# Nanobody mutants against a BrnT family toxin

The target is a BrnT family toxin from an Anaerolineales bacterium.

Target sequence: MQSIEIVIIELLWDDWNIEHIARHDVVPDEVELSLTDEHAVFLKAKENRVMVLGRAGDRLISTVMNEQATKGQYYVITARDMSKKERAFYRAQKGKHDE

Starting nanobody: QVQLQESGGGLVAAGGSLRLSCAASGNIFNIFINGWYRQAPGKERELVASIFSSGRTNYADSVKGRFTISRDNAKNTVYLAMASLKPEDTAVYYCAAIDGIRFGDDGEASPQKHYWGQGTQVTVSS

Predicted structure:
Amino acid sequence: MQSIEIVIIELLWDDWNIEHIARHDVVPDEVELSLTDEHAVFLKAKENRVMVLGRAGDRLISTVMNEQATKGQYYVITARDMSKKERAFYRAQKGKHDE
Amino acid sequence: QVQLQESGGGLVAAGGSLRLSCAASGNIFNIFINGWYRQAPGKERELVASIFSSGRTNYADSVKGRFTISRDNAKNTVYLAMASLKPEDTAVYYCAAIDGIRFGDDGEASPQKHYWGQGTQVTVSS
């Protein structure tokens, strides 16, 4: 039987990751908003990592975050504008789920 | 089955205050009320305020300093305190909620469900 994890995601912020994403001109609120995008794409990667492709206002954000020991808590590793490849993937998935 | 119920709207004079409430009922185990939107006649629905599970908040520029969003986790209720109301704030106000994320074995989550209340009218008279 396949396991389905249902979580309300809580992002964890500290001075380090806030300053890190600021190098890409991203602020925590933009990451938080992008996770509420009804077309957001959540992808599990290597153990504990999740990538999120989501929109905050007019901005398309790519976020990488690590699941913490507490279920549902995620530490933001980095966030930036989506690459061209990521935007293409996001648009393809958005059209697929809208159908 | 999930239902969102707004309350606290009404008619108020400019400069006045209102407090809106949003509560969820039904199968609410994985439901998170995350914000308030509003829609004035002839306009598109717009985000007014968000409250995230981290506790962070976000506000539309037009309401910053006048509106405050807050959450009572014990009651699973979200509030919007509205002060210094202007005629431009006249709109139907909707609360919104999101479902928990469901990750499949392929590592891709299903699209996150979004829920809307039926709305409560706020009218600010000059």

All structures and effects of sequence changes here are inferred from computer predictions, not measured.

## Mutant 1

The starting nanobody is the first reference. Its Phe32 rests on target Ile8 and its Arg102 on target Ile4 and Ile6, while its Pro111 has no steady partner. Is Phe32Val/Arg102Gln/Pro111Gly a stronger or weaker binder?

Far weaker, by prediction. No reliable pose emerges, so the cause is unclear.

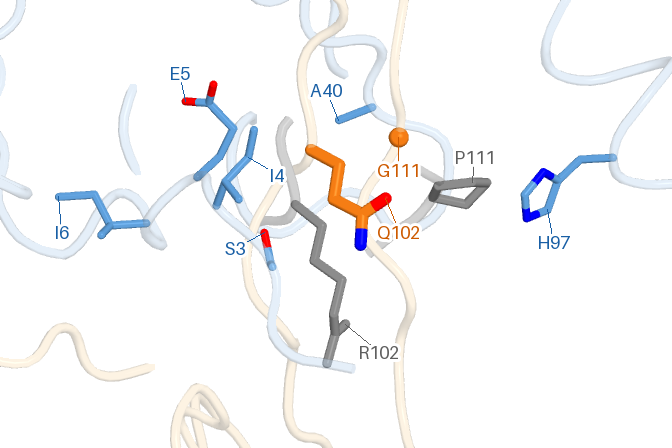
Arg102Gln/Pro111Gly near target Ile4, Ile6 and His97, with old side chains gray, new ones orange and target residues blue. Throughout, dashed lines are the polar contacts of just the one model drawn; the text follows the consensus of the predictions, so the two can differ.

## Mutant 2

In CDR3, Ile101 shares a backbone hydrogen bond with target Val7 and touches target Ile9 and Phe42. Binder Gly100 skims target residues 6 to 8. Is Gly100Ile/Ile101Asn/Pro111Gln likely to hurt the interaction?

Yes, severe harm is predicted, with no dependable pose. Polar asparagine may suit this hydrophobic patch poorly.

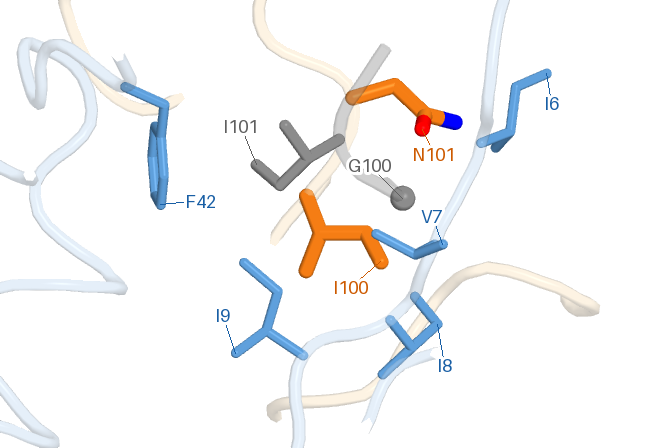
Gly100Ile/Ile101Asn overlaid on the reference pose, near target Val7, Ile9 and Phe42.

## Mutant 3

Binder Asn30 and Arg102 both touch target Ile6, and binder Ser53 hydrogen-bonds to the target's Ile9 backbone. Is binding preserved, improved or reduced following Asn30Tyr/Ser53Tyr/Arg102His?

Predicted binding is greatly reduced. Two bulky tyrosines might crowd the interface, but there is no trustworthy pose to check.

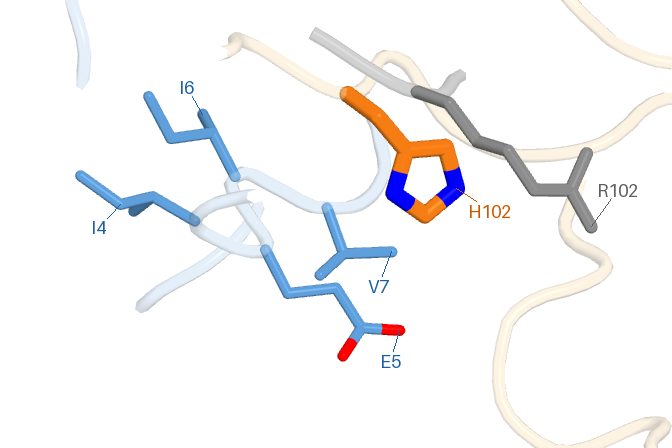
Arg102His beside target Ile4 and Ile6.

## Mutant 4

Binder Phe52 lies against target Glu32, Leu33 and Thr36, and binder Phe103 against target Phe42, Lys44 and Val50. Binder Ser50 grazes target Leu33. Would Ser50Gly/Phe52Ser/Phe103Glu disrupt binding?

Yes, modelled binding is badly disrupted and the pose uncertain. Losing both rings probably removes much nonpolar packing.

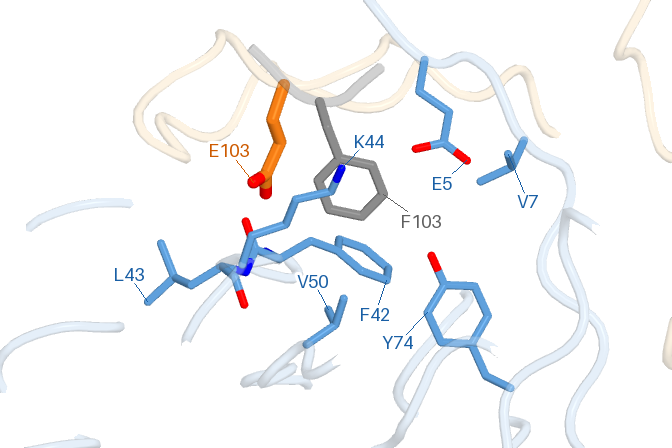
Phe103Glu overlaid on the reference pose, near target Phe42, Lys44 and Val50.

## Mutant 5

Binder Gly107 pairs with the target's Lys44 backbone. Assume it changes along with the same two phenylalanines, giving Phe52Tyr/Phe103Leu/Gly107Arg. Is binding predicted to drop?

Yes, it is predicted to drop. The pose shifts: binder Tyr52 hydrogen-bonds to target Glu32, and binder Leu103 still reaches target Phe42. Lost hydrogen bonds at binder positions 53, 54 and 107 may outweigh the gains.

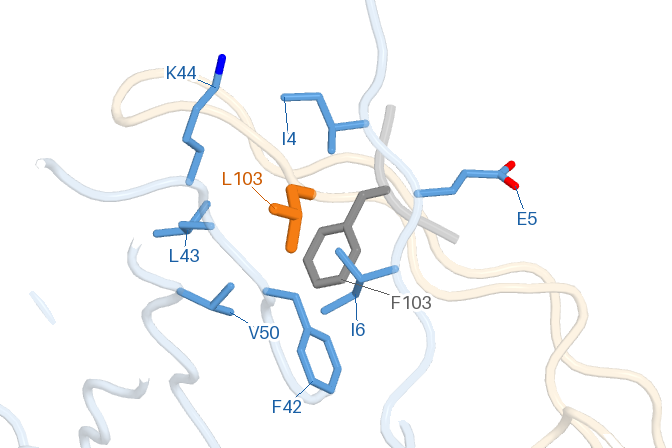
Phe103Leu among target Ile4, Ile6 and Phe42.

## Mutant 6

Binder Glu108 touches target Leu43 and hydrogen-bonds to target Gln93, while binder Asp105 brushes the target's N-terminus. How does Phe52Leu/Asp105Asn/Glu108Tyr look for binding?

Very poor: computed binding deteriorates sharply. Without a reliable pose, the lost ring and carboxylates are only suspects.

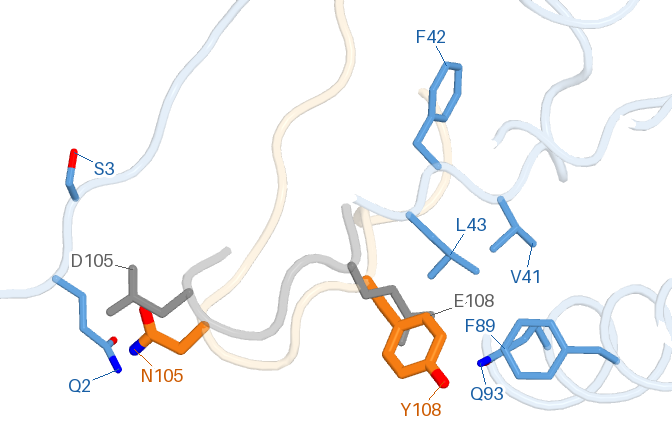
Asp105Asn/Glu108Tyr overlaid on the reference pose, near target Ser3, Leu43 and Gln93.

## Mutant 7

Binder Ser54 hydrogen-bonds to target Glu32, which binder Phe52 also touches, and binder Asn30 meets target Ile6. Is Asn30Lys/Phe52Leu/Ser54Tyr stronger or weaker than the reference?

It is predicted to be much weaker, with no convincing pose. Tyrosine may be too large for the serine's place.

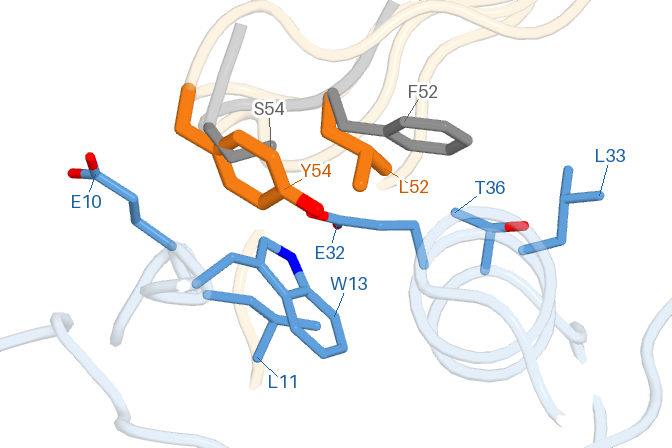
Phe52Leu/Ser54Tyr overlaid on the reference pose, near target Glu32, Leu33 and Thr36.

## Mutant 8

Binder Phe32 covers target Ile8, binder Ile101 meets target Ile9 and Phe42, and binder Pro111 lacks a steady contact. Is Phe32Gly/Ile101Val/Pro111Arg likely to hurt the interaction?

No, it is predicted to help greatly, and this mutant becomes the reference. In a shifted pose, binder Arg111 hydrogen-bonds to target His39, His97 and the Gln93 backbone, while binder Val101 pairs with the target's Ile6 backbone. The nanobody's framework joins in, its Glu44 and Arg45 forming salt bridges with target Lys94 and Glu38, respectively. Smaller side chains may allow the move while the long arginine anchors it, though no change is tested alone.

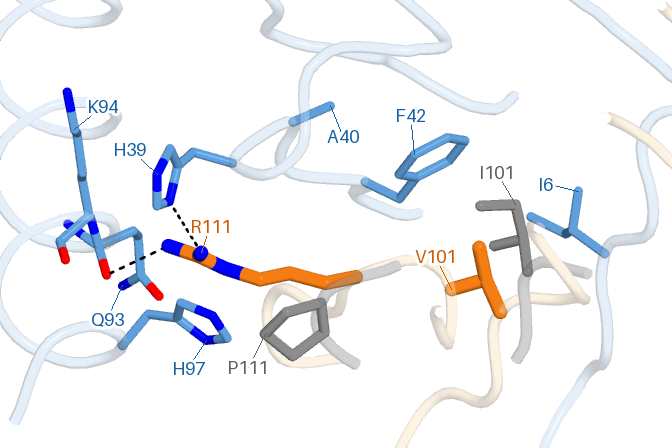
Ile101Val/Pro111Arg with target Ile6, His39, Phe42 and His97.

## Mutant 9

Binder Ala109 now sits against target Leu43 and Phe89. Binder Tyr59 and Asp105 only graze target Leu33 and Gln2, respectively. Is binding preserved, improved or reduced following Tyr59Ile/Asp105Leu/Ala109Val?

Reduced, the prediction says. Binder Val109 keeps the same partners and Leu105 reaches target Met1 and Gln2, while binder Val101 stops packing against target Ile6. These mixed contacts offer no clear explanation.

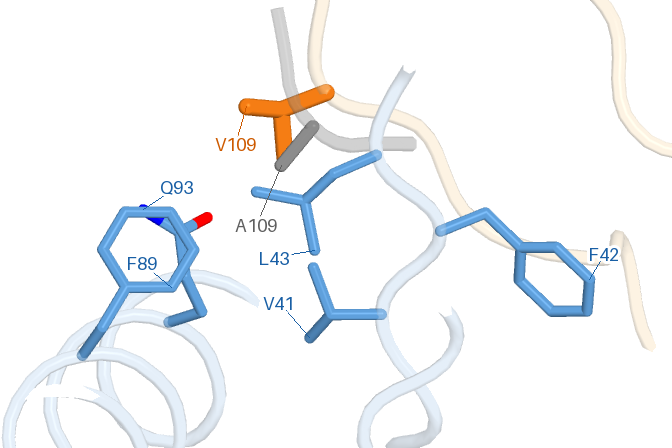
Ala109Val beside target Leu43 and Phe89.

## Mutant 10

Binder Gly104 skims target Ser3, binder Ser110 pairs with the target's Phe42 backbone, and binder Arg111 holds two target histidines. Would Gly104Thr/Ser110Val/Arg111Pro disrupt binding?

Yes, a large loss is expected. Binder Val110 has no steady contact, and Pro111 merely rests on target His97. Proline cannot donate hydrogen bonds, and the bonds lost at both positions probably matter.

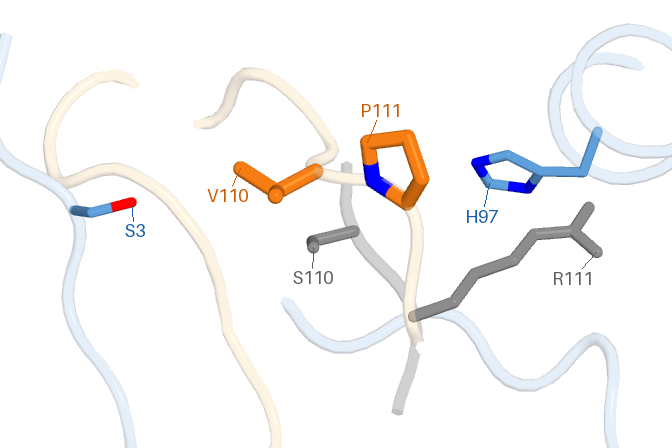
Ser110Val/Arg111Pro with target Ser3 and His97, the old binder overlaid on the new pose.

## Mutant 11

Binder Ser54 touches target Glu10, while binder Phe29 and Asp99 have no steady partners. Assume Phe29Ser/Ser54Ala/Asp99Glu is introduced. Is binding predicted to drop?

No, it is predicted to rise, making this the reference. Binder Ala54 gains packing and a backbone hydrogen bond with target Ile9, and binder Glu99 and Asn30 reach target Ile4. A closer fit along this N-terminal stretch is a plausible reason.

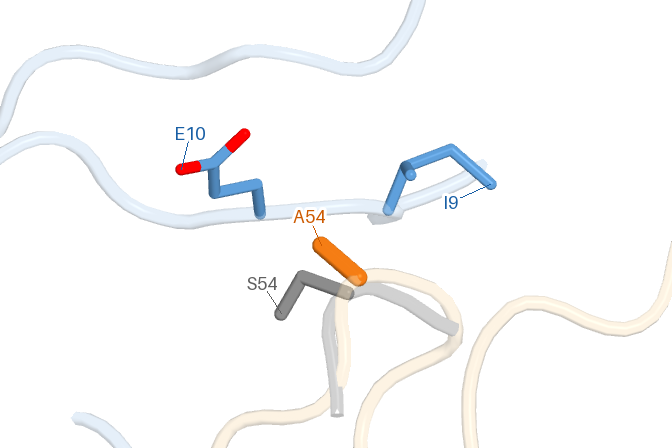
Ser54Ala beside target Ile9 and Glu10.

## Mutant 12

Binder Val101 touches target Ile6 and Phe42, binder Ala109 meets target Leu43 and Phe89, and binder His114 lies on target Glu38. How does Val101Leu/Ala109Phe/His114Phe look for binding?

Promising: modelled binding improves, and all three changes enter the reference. Binder Leu101 and Phe114 keep the same partners, while Phe109 adds target Val41 and Gln93. The larger side chains may bury more nonpolar surface.

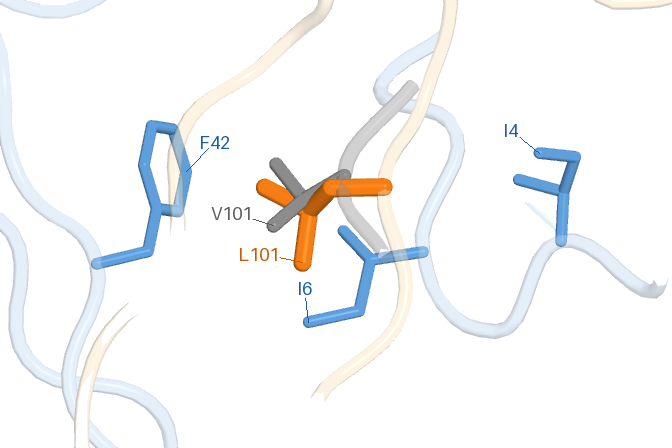
Val101Leu among target Ile4, Ile6 and Phe42.

## Mutant 13

Binder Phe52 now nestles among target Ile8, Ile9, Glu32 and Leu35. Binder Arg56 forms salt bridges with target Asp29 and Glu32, and binder Phe109 reaches target Gln93. Is Phe52Tyr/Arg56Lys/Phe109Tyr stronger or weaker than the reference?

Weaker, as computed. Both tyrosines gain hydrogen bonds, but binder Tyr52 leaves target Ile8 and Leu35, and binder Lys56 bridges only to target Glu32. The new bonds apparently fail to repay those losses.

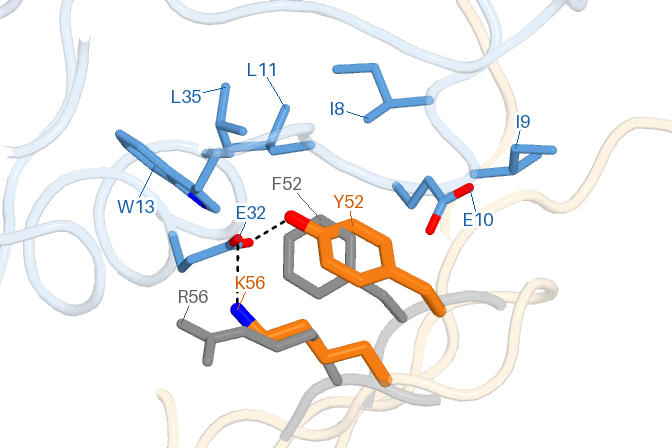
Phe52Tyr/Arg56Lys near target Ile8, Ile9, Glu32 and Leu35.

## Mutant 14

Binder Gly32 skims target residues 7 to 9, binder Leu101 grips target Ile6 and Phe42, and binder Arg111 bonds to the target's Gln93 backbone. Is Gly32Tyr/Leu101Ile/Arg111Pro likely to hurt the interaction?

Yes, heavy damage is predicted. Binder Tyr32 gains packing, but Ile101 loses some, Pro111 hardly reaches the target, and binder Ala54 releases target Ile9. Losing arginine may again contribute, as may bulk at binder position 32.

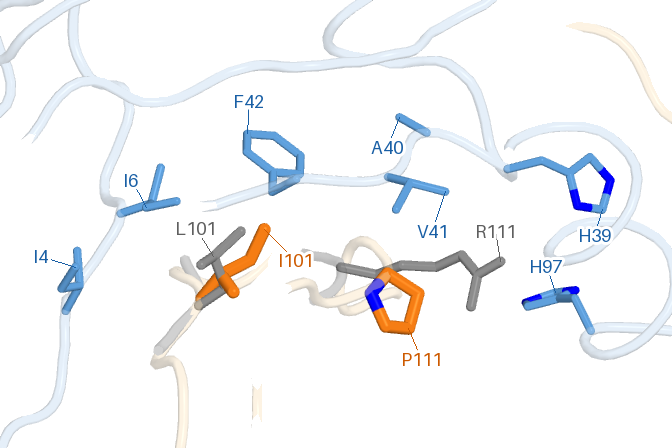
Leu101Ile/Arg111Pro near target Ile6, Val41, Phe42 and His97.

## Mutant 15

Binder Asn58 hydrogen-bonds to target Asp29 and Glu32, binder Leu101 covers target Ile6 and Phe42, and binder Arg102 touches target Ser3. Is binding preserved, improved or reduced following Asn58Gly/Leu101Gln/Arg102Gly?

Predicted binding is reduced. Both glycines make only glancing contact, and binder Gln101 keeps one backbone bond but no packing. Polar and hydrophobic losses probably add up.

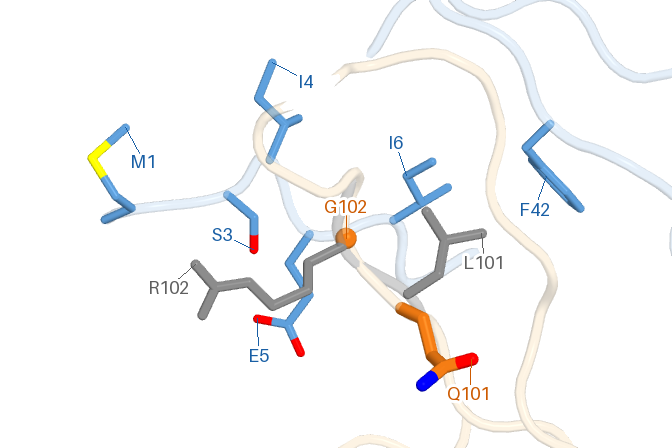
Leu101Gln/Arg102Gly near target Ser3, Ile6 and Phe42.

## Mutant 16

Binder Gly32 and Ser53 lie by target Ile9, and binder Arg111 contacts target Val41, Gln93 and His97. Would Gly32Asp/Ser53Asp/Arg111His disrupt binding?

Yes, modelled binding falls steeply. Binder His111 still touches those partners and Asp32 meets target Val7, but binder Asp53 loses steady contact and Phe52 sheds packing. The new carboxylates may be unwelcome on a hydrophobic stretch close to target Glu10 and Glu32.

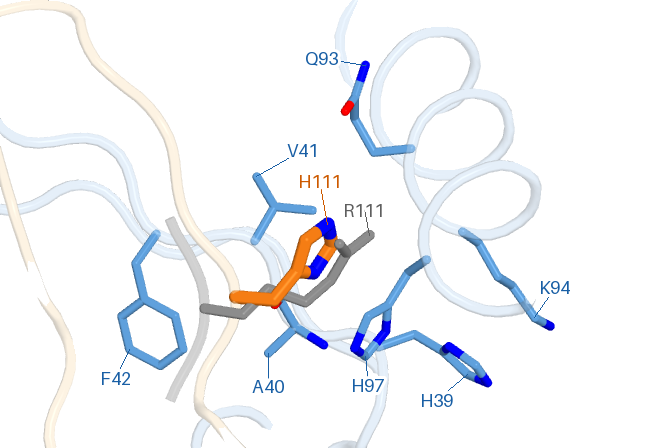
Arg111His among target Ala40, Val41, Gln93 and His97.

## What the target wants

The best design is mutant 12, which also carries the changes of mutants 8 and 11. It is predicted to bind far better than the start, with a confidently modelled interface.

Final sequence: QVQLQESGGGLVAAGGSLRLSCAASGNISNIGINGWYRQAPGKERELVASIFSAGRTNYADSVKGRFTISRDNAKNTVYLAMASLKPEDTAVYYCAAIEGLRFGDDGEFSRQKFYWGQGTQVTVSS

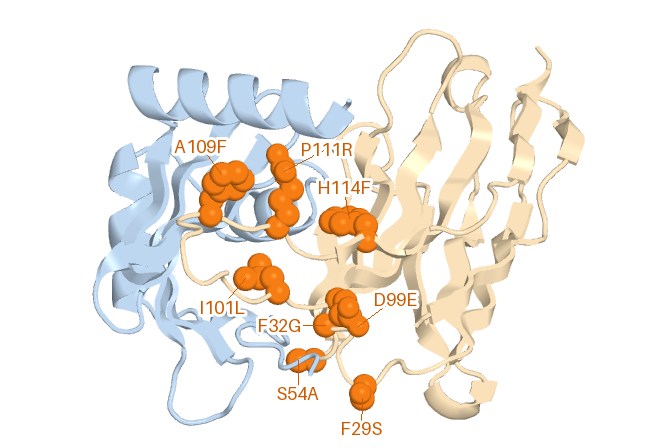
The final complex, with the target pale blue, the binder pale orange and changed side chains as orange spheres.

The predictions favor a hydrophobic CDR3, with Leu101 and Phe103 against target Ile6 and Phe42, and binder Phe109 against target Val41, Leu43 and Phe89. Backbone hydrogen bonds from binder positions 101 and 110 secure the loop, and its long Arg111 reaches the target's C-terminal helix.

Elsewhere in the binder, they favor small residues at 32 and 54, phenylalanine at 52, and Arg56 and Asn58 facing the target's acidic Asp29 and Glu32. Framework Glu44 and Arg45 supply complementary charges.

They disfavor polar side chains at binder position 101, proline at 111, acids at 32 and 53, and replacing Phe52. Because every mutant combines changes, each of these preferences remains an inference.